The starting design is a 68-residue minibinder that lays the side chains of five strands against an exo-alpha-sialidase from Pseudomonadota, possibly a single domain of that enzyme. All structures here, and all verdicts on whether a change strengthens, weakens or maintains binding, come from computation rather than experiment.

Target sequence: MWIESVCCGADGQVYIGAQSGTVYRGRGDQWTMIHQGDLSLPFRDMVWFKDRVYATNDYGLWEIQDGKVRPSAEPIEITNCAGNLSVADGVMLMAGAYGAALHDGQSWSRLFSIAELARQSKA

Starting binder sequence: MNQIFEFDLEVNGLTLKISVELDEDGNLKHAEIIVPRKEDDSYQNITIDGDFSDYGFTQRQSIERIDN

Folding the sequences together gives this model.
Amino acid sequence: MWIESVCCGADGQVYIGAQSGTVYRGRGDQWTMIHQGDLSLPFRDMVWFKDRVYATNDYGLWEIQDGKVRPSAEPIEITNCAGNLSVADGVMLMAGAYGAALHDGQSWSRLFSIAELARQSKA
Amino acid sequence: MNQIFEFDLEVNGLTLKISVELDEDGNLKHAEIIVPRKEDDSYQNITIDGDFSDYGFTQRQSIERIDN
Repeated sequence: MWIESVCCGADGQVYIGAQSGTVYRGRGDQWTMIHQGDLSLPFRDMVWFKDRVYATNDYGLWEIQDGKVRPSAEPIEITNCAGNLSVADGVMLMAGAYGAALHDGQSWSRLFSIAELARQSKA
Repeated sequence: MNQIFEFDLEVNGLTLKISVELDEDGNLKHAEIIVPRKEDDSYQNITIDGDFSDYGFTQRQSIERIDN
């Protein structure tokens, strides 16, 4: 098993992003595969924010809640910003190759898009 | 041609300081987002370093404290 990311949840569980997008959840000697990732890239970052895990890979943003791993339901202008995650003081930042977004604890806000900035640089 | 963007953004009462560097083709080379923490004068930041390969990104996360 190759480990790509690790996150300690406020639910007392540890979440592991393994090869091929597989996710394990557990603590101590008790581990369960909660997501078989035979179709996806590995989750490169995971954080616990409020009531769930947010996880990102090269293709998007995913959420883990109640032991279920699902793609985020947010619009593409948010999920396209998948990348690094950072949490402090009730704020989550997400920044990737295509843009950045912030979650203030209630909703996401897209901060910028790389494509939009690139168009502006031609002026 | 220099493709560096530096700007502030107001989001839900927070002033974010943002720096983005793009290469000549418009691809991300580096980005940094700095968020002041509400409880003191420190800052949260997140950074991304891109490379020119189609599949490679170097990811870094840091939190910096600025005492002033």

The binder's first three strands bring mostly hydrophobic side chains to target Leu111 and Phe112 and to the helix bearing target Ile114, Leu117 and Ser121. Its fourth and fifth strands lie over the target stretch from Asn84 to Ala97. Each step makes substitutions in the parent sequence, meaning the best binder so far.

Step 1 changes Val20 to Phe, which is expected to hurt binding badly. The valine, on the second strand, rests against target Phe112 and Leu117, whereas the variant cannot be placed reliably on the target. The ring may be too large for that space, and valine stays.

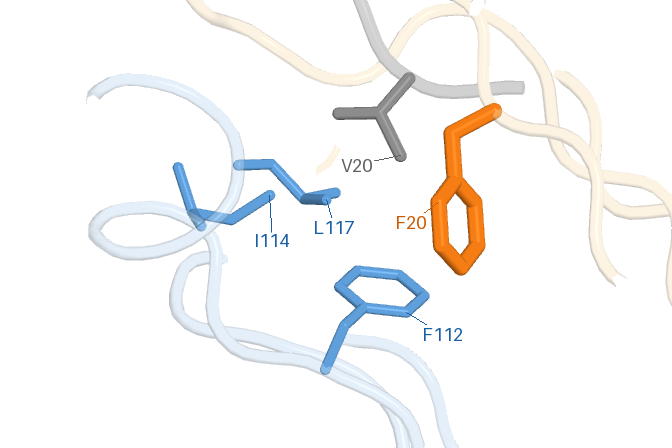
Val20 to Phe beside target Phe112, Ile114 and Leu117, with the old side chain gray, the new one orange and target residues blue. Here and below, any dashes link polar atoms that lie close in one sampled model; the text counts only contacts that most of the models share.

Step 2 combines Met1 to Arg, Ile18 to Phe and Gln44 to Asp, and the set is expected to hurt greatly. Binder Met1 has no lasting contact, Ile18 touches target Phe112, and binder Gln44 hydrogen-bonds to target Ser86. No dependable complex emerges. Crowding at position 18 or a poorly accommodated charge at 44 could be responsible, and all three are dropped.

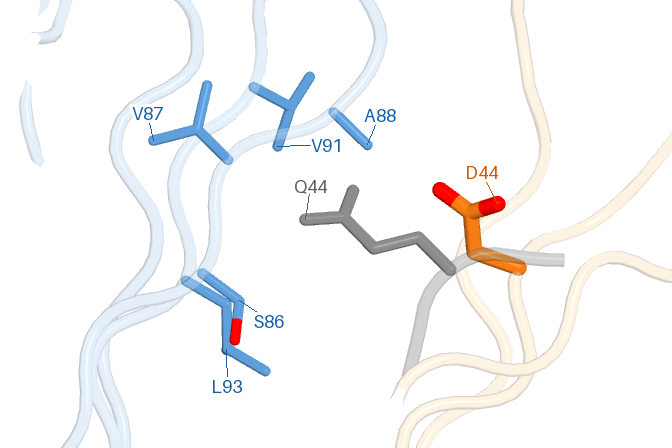
Gln44 to Asp near target Ser86, Val87, Ala88, Val91 and Leu93.

In step 3, Ile46 to Ser with Thr47 to His is expected to make little difference. On the fourth strand, the isoleucine covers target Asn84 to Ser86, Leu93 and Ala95, while serine only grazes the last two. Histidine loses threonine's faint touch on target Asn84. The contacts do not explain why this costs so little. The parent sequence stands.

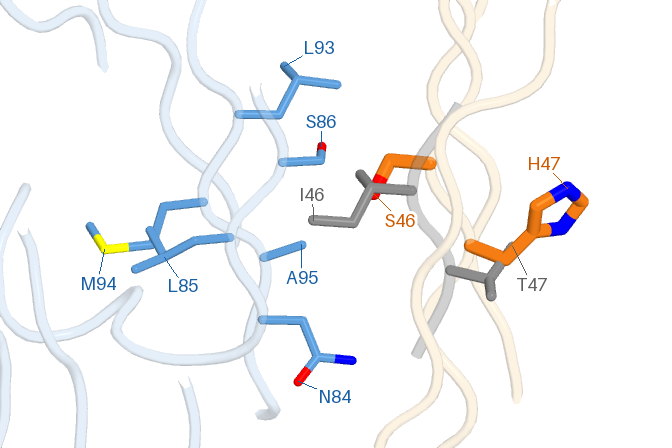
Ile46 to Ser and Thr47 to His near target Asn84, Ser86, Leu93 and Ala95.

Step 4, Phe57 to Glu, also leaves predicted binding about level. The fifth-strand ring leans on target Ala97, whereas glutamate finds no steady partner, and binder Ile46 picks up target Met94. The ring seems dispensable in this arrangement, but the substitution is not adopted.

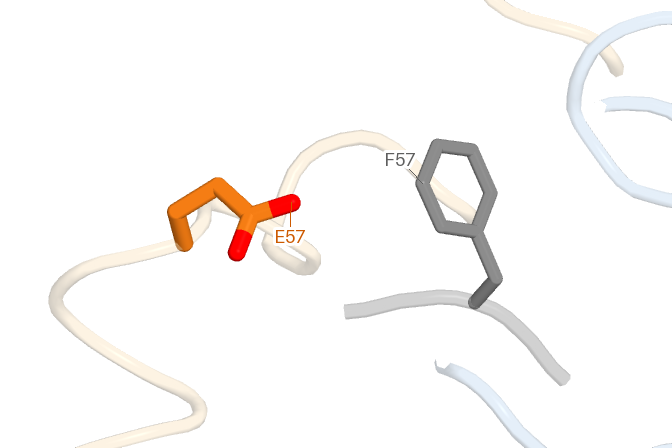
Phe57 to Glu, with the old binder overlaid on the new pose.

Met1 to Leu, Phe7 to Val and Ile33 to Leu make up step 5, and are expected to hurt severely. Binder Phe7 and Ile33 both meet target Phe112 in the parent sequence, and the isoleucine also reaches target Leu93 and Leu111. The variant has no trustworthy placement and is discarded. Thinner hydrophobic cover is a possible cause, though no substitution is isolated.

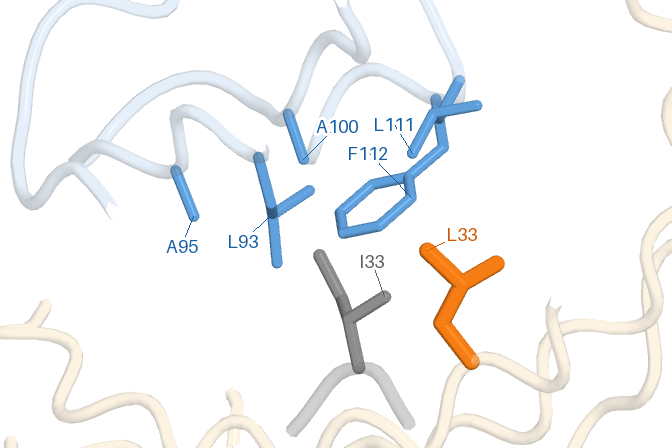
Ile33 to Leu among target Leu93, Ala95, Ala100, Leu111 and Phe112.

Step 6 brings Gln3 to Glu, Ile33 to Leu and Thr58 to Ser, which together are expected to help greatly. Binder Glu3 adds a hydrogen bond to target Ser121, whose hydroxyl suits a carboxylate. Binder Leu33 retains only target Leu111, and position 58 has no steady contact before or after. The binder shifts, bringing its Val11 onto target Ser109, its Ile18 onto target Leu111 and its Leu28 onto target Phe112, while its Phe7 and Leu16 lose contacts. The gain may come from this reseating as much as from any one side chain. The variant becomes the parent sequence.

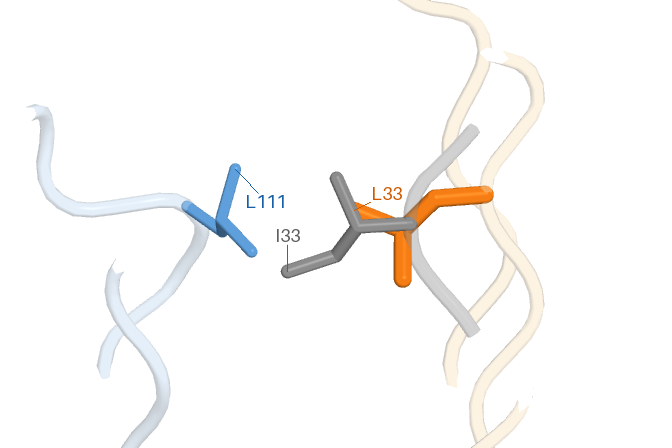
Ile33 to Leu beside target Leu111, with the old binder overlaid on the new pose.

Step 7 pairs Val20 to Met with Ala31 to Ile and is expected to hurt sharply. Both small residues sit against target Phe112, and enlarging them leaves no credible bound arrangement. As in step 1, room beside this ring appears limited, so the small residues remain.

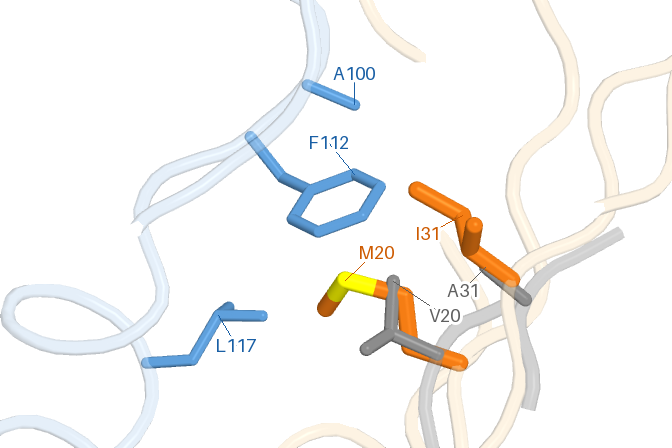
Val20 to Met and Ala31 to Ile, overlaid on the earlier pose near target Ala100, Phe112 and Leu117.

In step 8, Leu22 to Ile and Ile48 to Val are expected to hurt a great deal. Position 22 presses more closely on target Ile114 and Leu117, but position 48 gives up target Leu93 and Phe112, keeping Ala95 and adding Gly96. The binder sits differently, perhaps because the longer isoleucine is needed to span neighboring target strands. Neither change is kept.

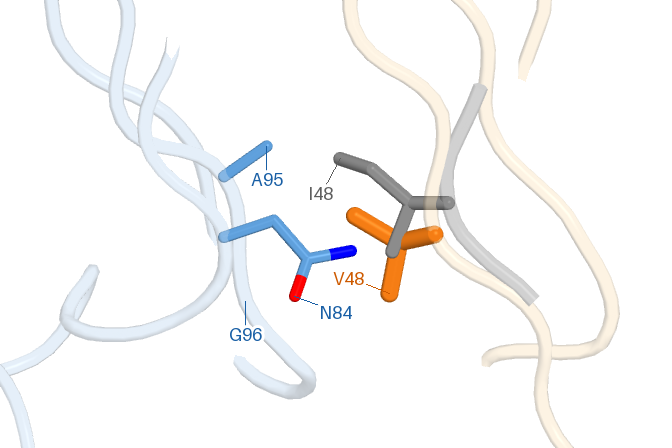
Ile48 to Val near target Asn84, Ala95 and Gly96, with the old binder overlaid on the new pose.

Step 9 tries Arg65 to Ala alone, and it is expected to hurt heavily. This fifth-strand arginine forms a salt bridge with Asp89 in a target loop. Without it the binder's placement becomes uncertain, suggesting that the long, positive side chain acts as an anchor. Arginine stays.

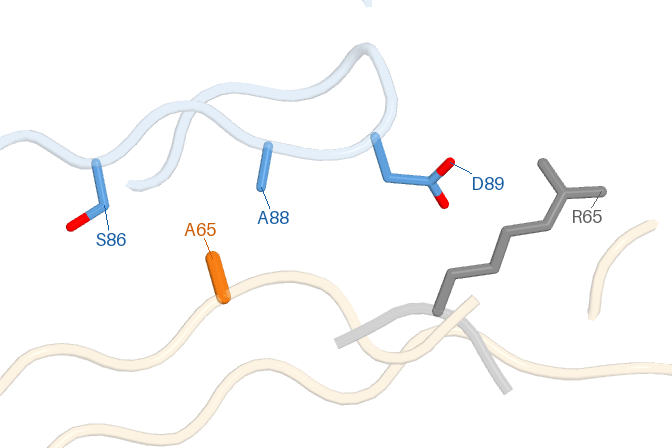
Arg65 to Ala, overlaid on the earlier pose near target Ser86, Ala88 and Asp89.

Leu9 to Phe, Val11 to His and Gln44 to Tyr follow in step 10, and are expected to hurt considerably. The phenylalanine extends from target Leu111 to Ser109 and Arg110, the histidine hydrogen-bonds to target Asp104 and Ser109, and the tyrosine keeps a bond to target Asp89. Despite further gains elsewhere, binder Leu28, Leu33 and Val35 lose hydrophobic contacts. New contacts may thus come at the expense of better ones, and the set is dropped.

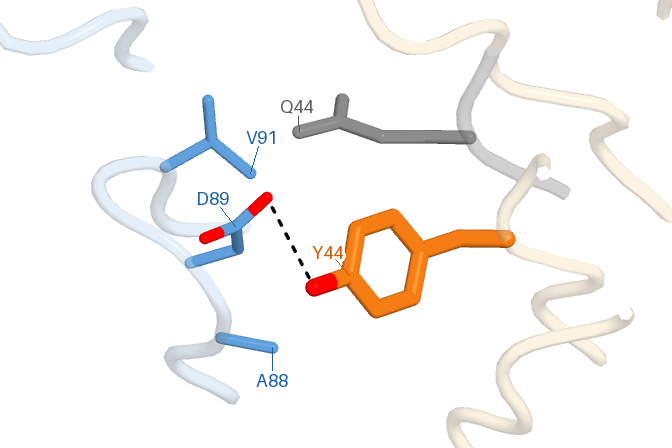
Gln44 to Tyr beside target Ala88, Asp89 and Val91.

Step 11, Phe57 to Met with Gln61 to Met, is expected to hurt. Position 57 lets go of target Gly96 and Ala97. Binder Met61 still lies against target Asn84, Ser86 and Leu93, but lacks glutamine's hydrogen bonds to the first two. Either loss could matter, and the parent sequence is unchanged.

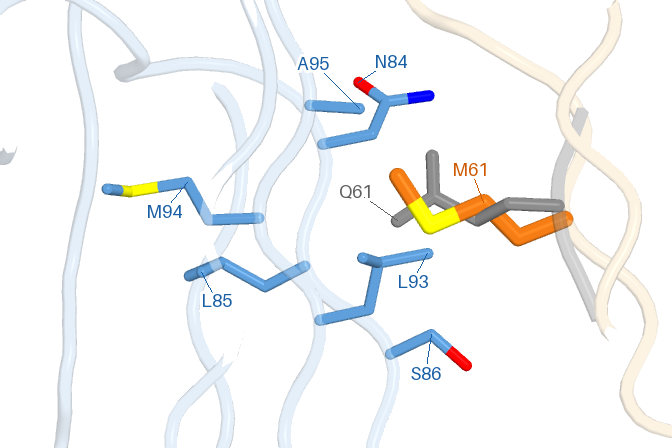
Gln61 to Met near target Asn84, Ser86, Leu93 and Ala95.

With Leu33 to Tyr and Ile63 to Val, step 12 is expected to hurt markedly. Tyrosine trades target Leu111 for Leu93, Ala95, Ala100 and Phe112, while valine loses isoleucine's whole footprint on target Ser86 to Ala88, Val91 and Leu93. The binder shifts, and its Glu3 loses the bond to target Ser121. Added bulk at one site or lost reach at the other may unseat it, and both are rejected.

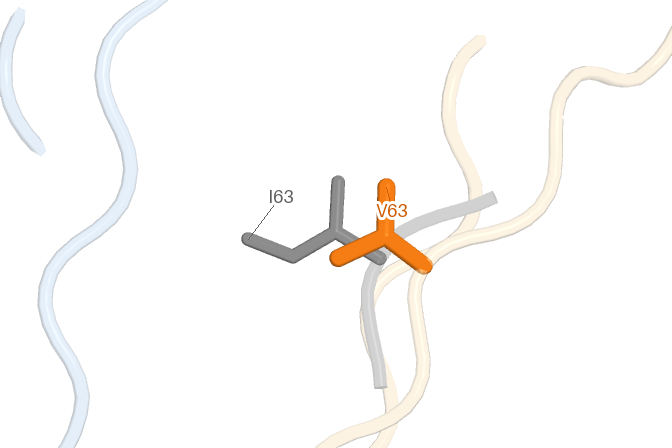
Ile63 to Val, with the old binder overlaid on the new pose.

Step 13 changes only Leu9 to Ile, which is expected to hurt. Both first-strand side chains touch target Leu111, so the contacts offer no explanation. Branching closer to the backbone may fit less comfortably. Leucine is retained.

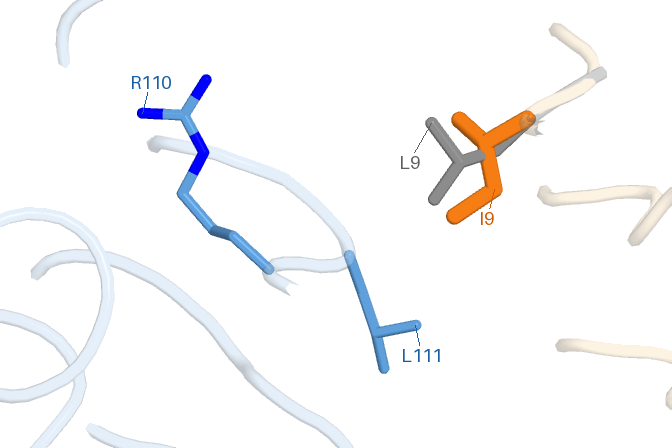
Leu9 to Ile beside target Arg110 and Leu111.

Step 14 tests Gln44 to Tyr by itself, with essentially no change expected in binding. Tyrosine reproduces glutamine's hydrogen bonds to target Asp89 and its contact with target Val91, and is not carried forward. This suggests that the damage in step 10 involves position 9, position 11 or both.

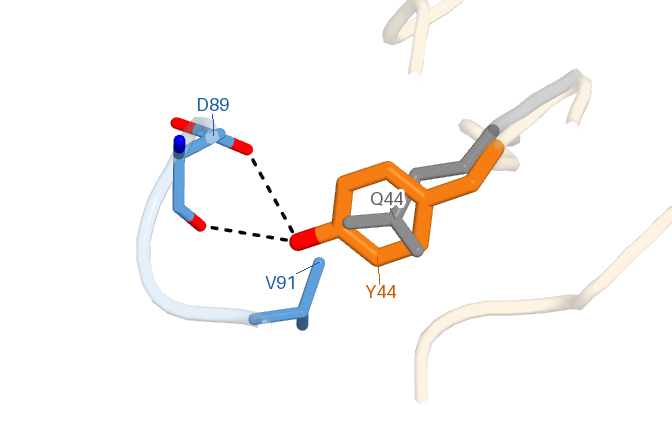
Gln44 to Tyr beside target Asp89 and Val91.

In step 15, Gln44 to Thr is expected to help. Threonine still hydrogen-bonds to the side chain of target Asp89, but gives up that residue's backbone and target Val91. The gain is not evident from the contacts, although threonine's preference for strands might steady the binder here. Thr44 enters the parent sequence.

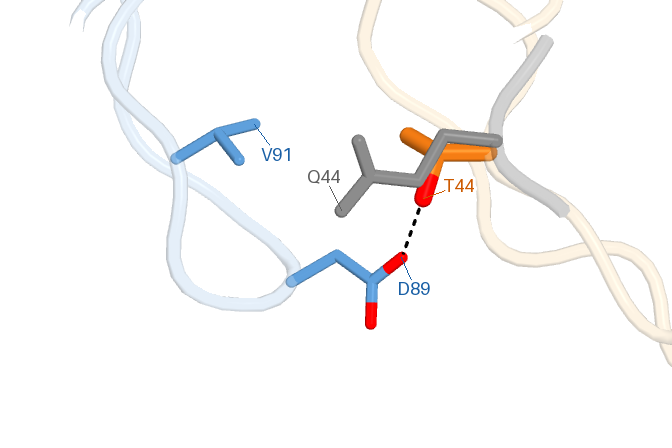
Gln44 to Thr beside target Asp89 and Val91.

Step 16 makes Glu3 to Gln, Val11 to Leu and Ile63 to Met, a combination expected to hurt substantially. Glutamine keeps the hydrogen bond to target Ser121 and leucine stays on target Ser109, but methionine misses target Val91. Binder Arg65 also loses its salt bridge to target Asp89. Disturbance around that loop may contribute, though the three effects cannot be separated. None is kept.

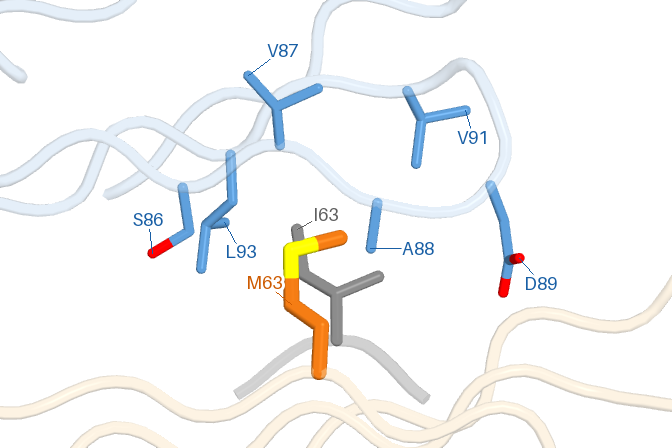
Ile63 to Met near target Ser86, Val87, Ala88, Asp89 and Val91.

Leu33 to Ile and Gln59 to Asn, in step 17, are expected to help. Position 33 regains its original residue and still touches target Leu111. Binder Asn59 packs less than glutamine, but preserves the hydrogen bond to the backbone of target Ala95 and adds one from its own backbone to target Asn84. The shorter amide may let the fifth strand settle better, though either substitution could supply the gain. Both join the parent sequence.

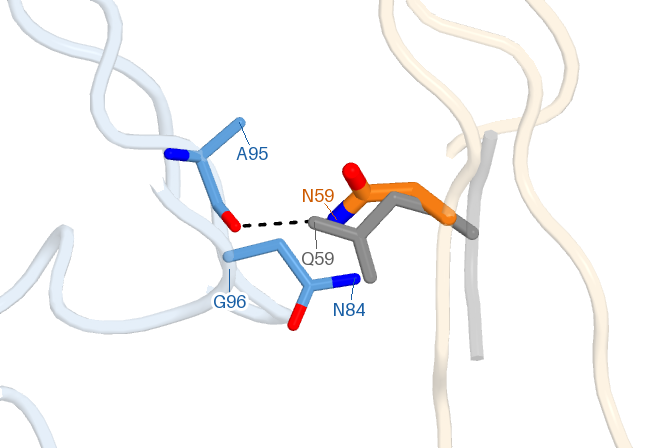
Gln59 to Asn near target Asn84, Ala95 and Gly96.

Step 18 couples Ile33 to Lys with Ile48 to Ala and is expected to hurt severely. Between them, the isoleucines cover target Leu93, Ala95, Leu111 and Phe112. The variant finds no convincing fit, plausibly because it brings charge to a greasy surface while removing hydrophobic bulk. Both isoleucines stay.

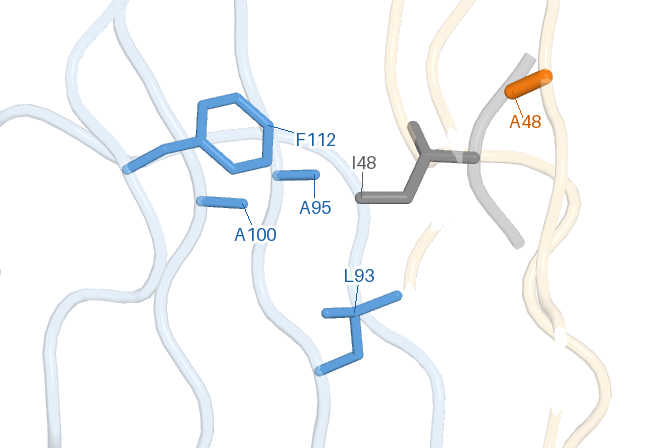
Ile48 to Ala, overlaid on the earlier pose near target Leu93, Ala95, Ala100 and Phe112.

Step 19 introduces Val35 to Leu, Phe57 to Trp and Arg65 to Lys, and the expected effect is roughly neutral. Position 35 only brushes the target either way. Tryptophan leaves target Gly96 and Ala97 for a patch including target Arg44, Thr56 and Asp58, hydrogen-bonding to the last. Lysine touches target Asp89 without arginine's salt bridge, while binder Asp54 gains one with target Arg44. Gains and losses may cancel, and the parent sequence stands.

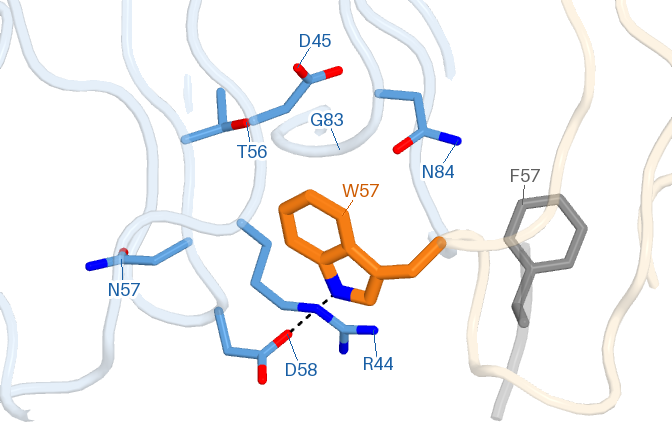
Phe57 to Trp near target Arg44, Thr56, Asn57, Asp58, Gly83 and Asn84, with the old binder overlaid on the new pose.

The best design is therefore that of step 17. It carries Gln3 to Glu, Gln44 to Thr, Thr58 to Ser and Gln59 to Asn, has a confidently modelled interface, and is predicted to bind far better than the start.

Final binder sequence: MNEIFEFDLEVNGLTLKISVELDEDGNLKHAEIIVPRKEDDSYTNITIDGDFSDYGFSNRQSIERIDN

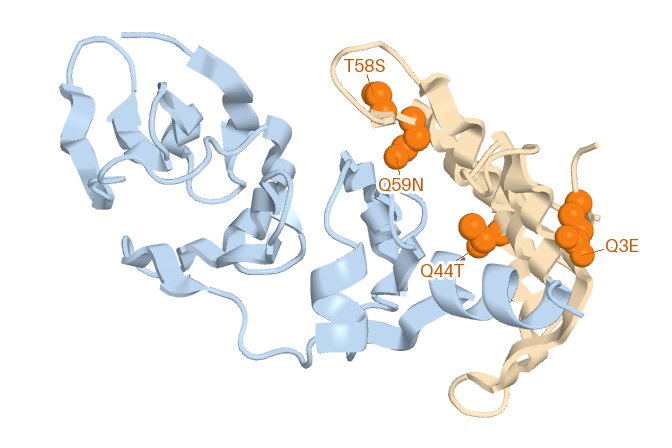
The final complex, with the target pale blue, the binder pale orange and side chains that differ from the start as orange spheres.

For this target, the predictions favor a closely fitted hydrophobic center. Binder Leu9, Ile18 and Ile33 meet target Leu111, while binder Val20, Leu28, Ala31 and Ile48 surround target Phe112. Binder Ile63 extends the cover to target Ser86 through Ala88 and Val91. Shape appears to matter as much as greasiness, since even exchanging leucine for isoleucine at position 9 is unfavorable.

Around that center, the predictions favor polar partners: binder Arg65 and Thr44, accompanied by Arg37, at target Asp89, and binder Asn59 and Gln61 along target Asn84, Ser86 and Ala95. Binder Glu3 pairs with target Ser121, although the support for positions 3, 59 and 61 comes only from combined substitutions. The clearest things to avoid are a large ring at binder position 20 and cutting Arg65 back to alanine. Combined changes also argue, less directly, against bulk at 31, a ring or charge at 33, and shorter side chains at 48 and 63.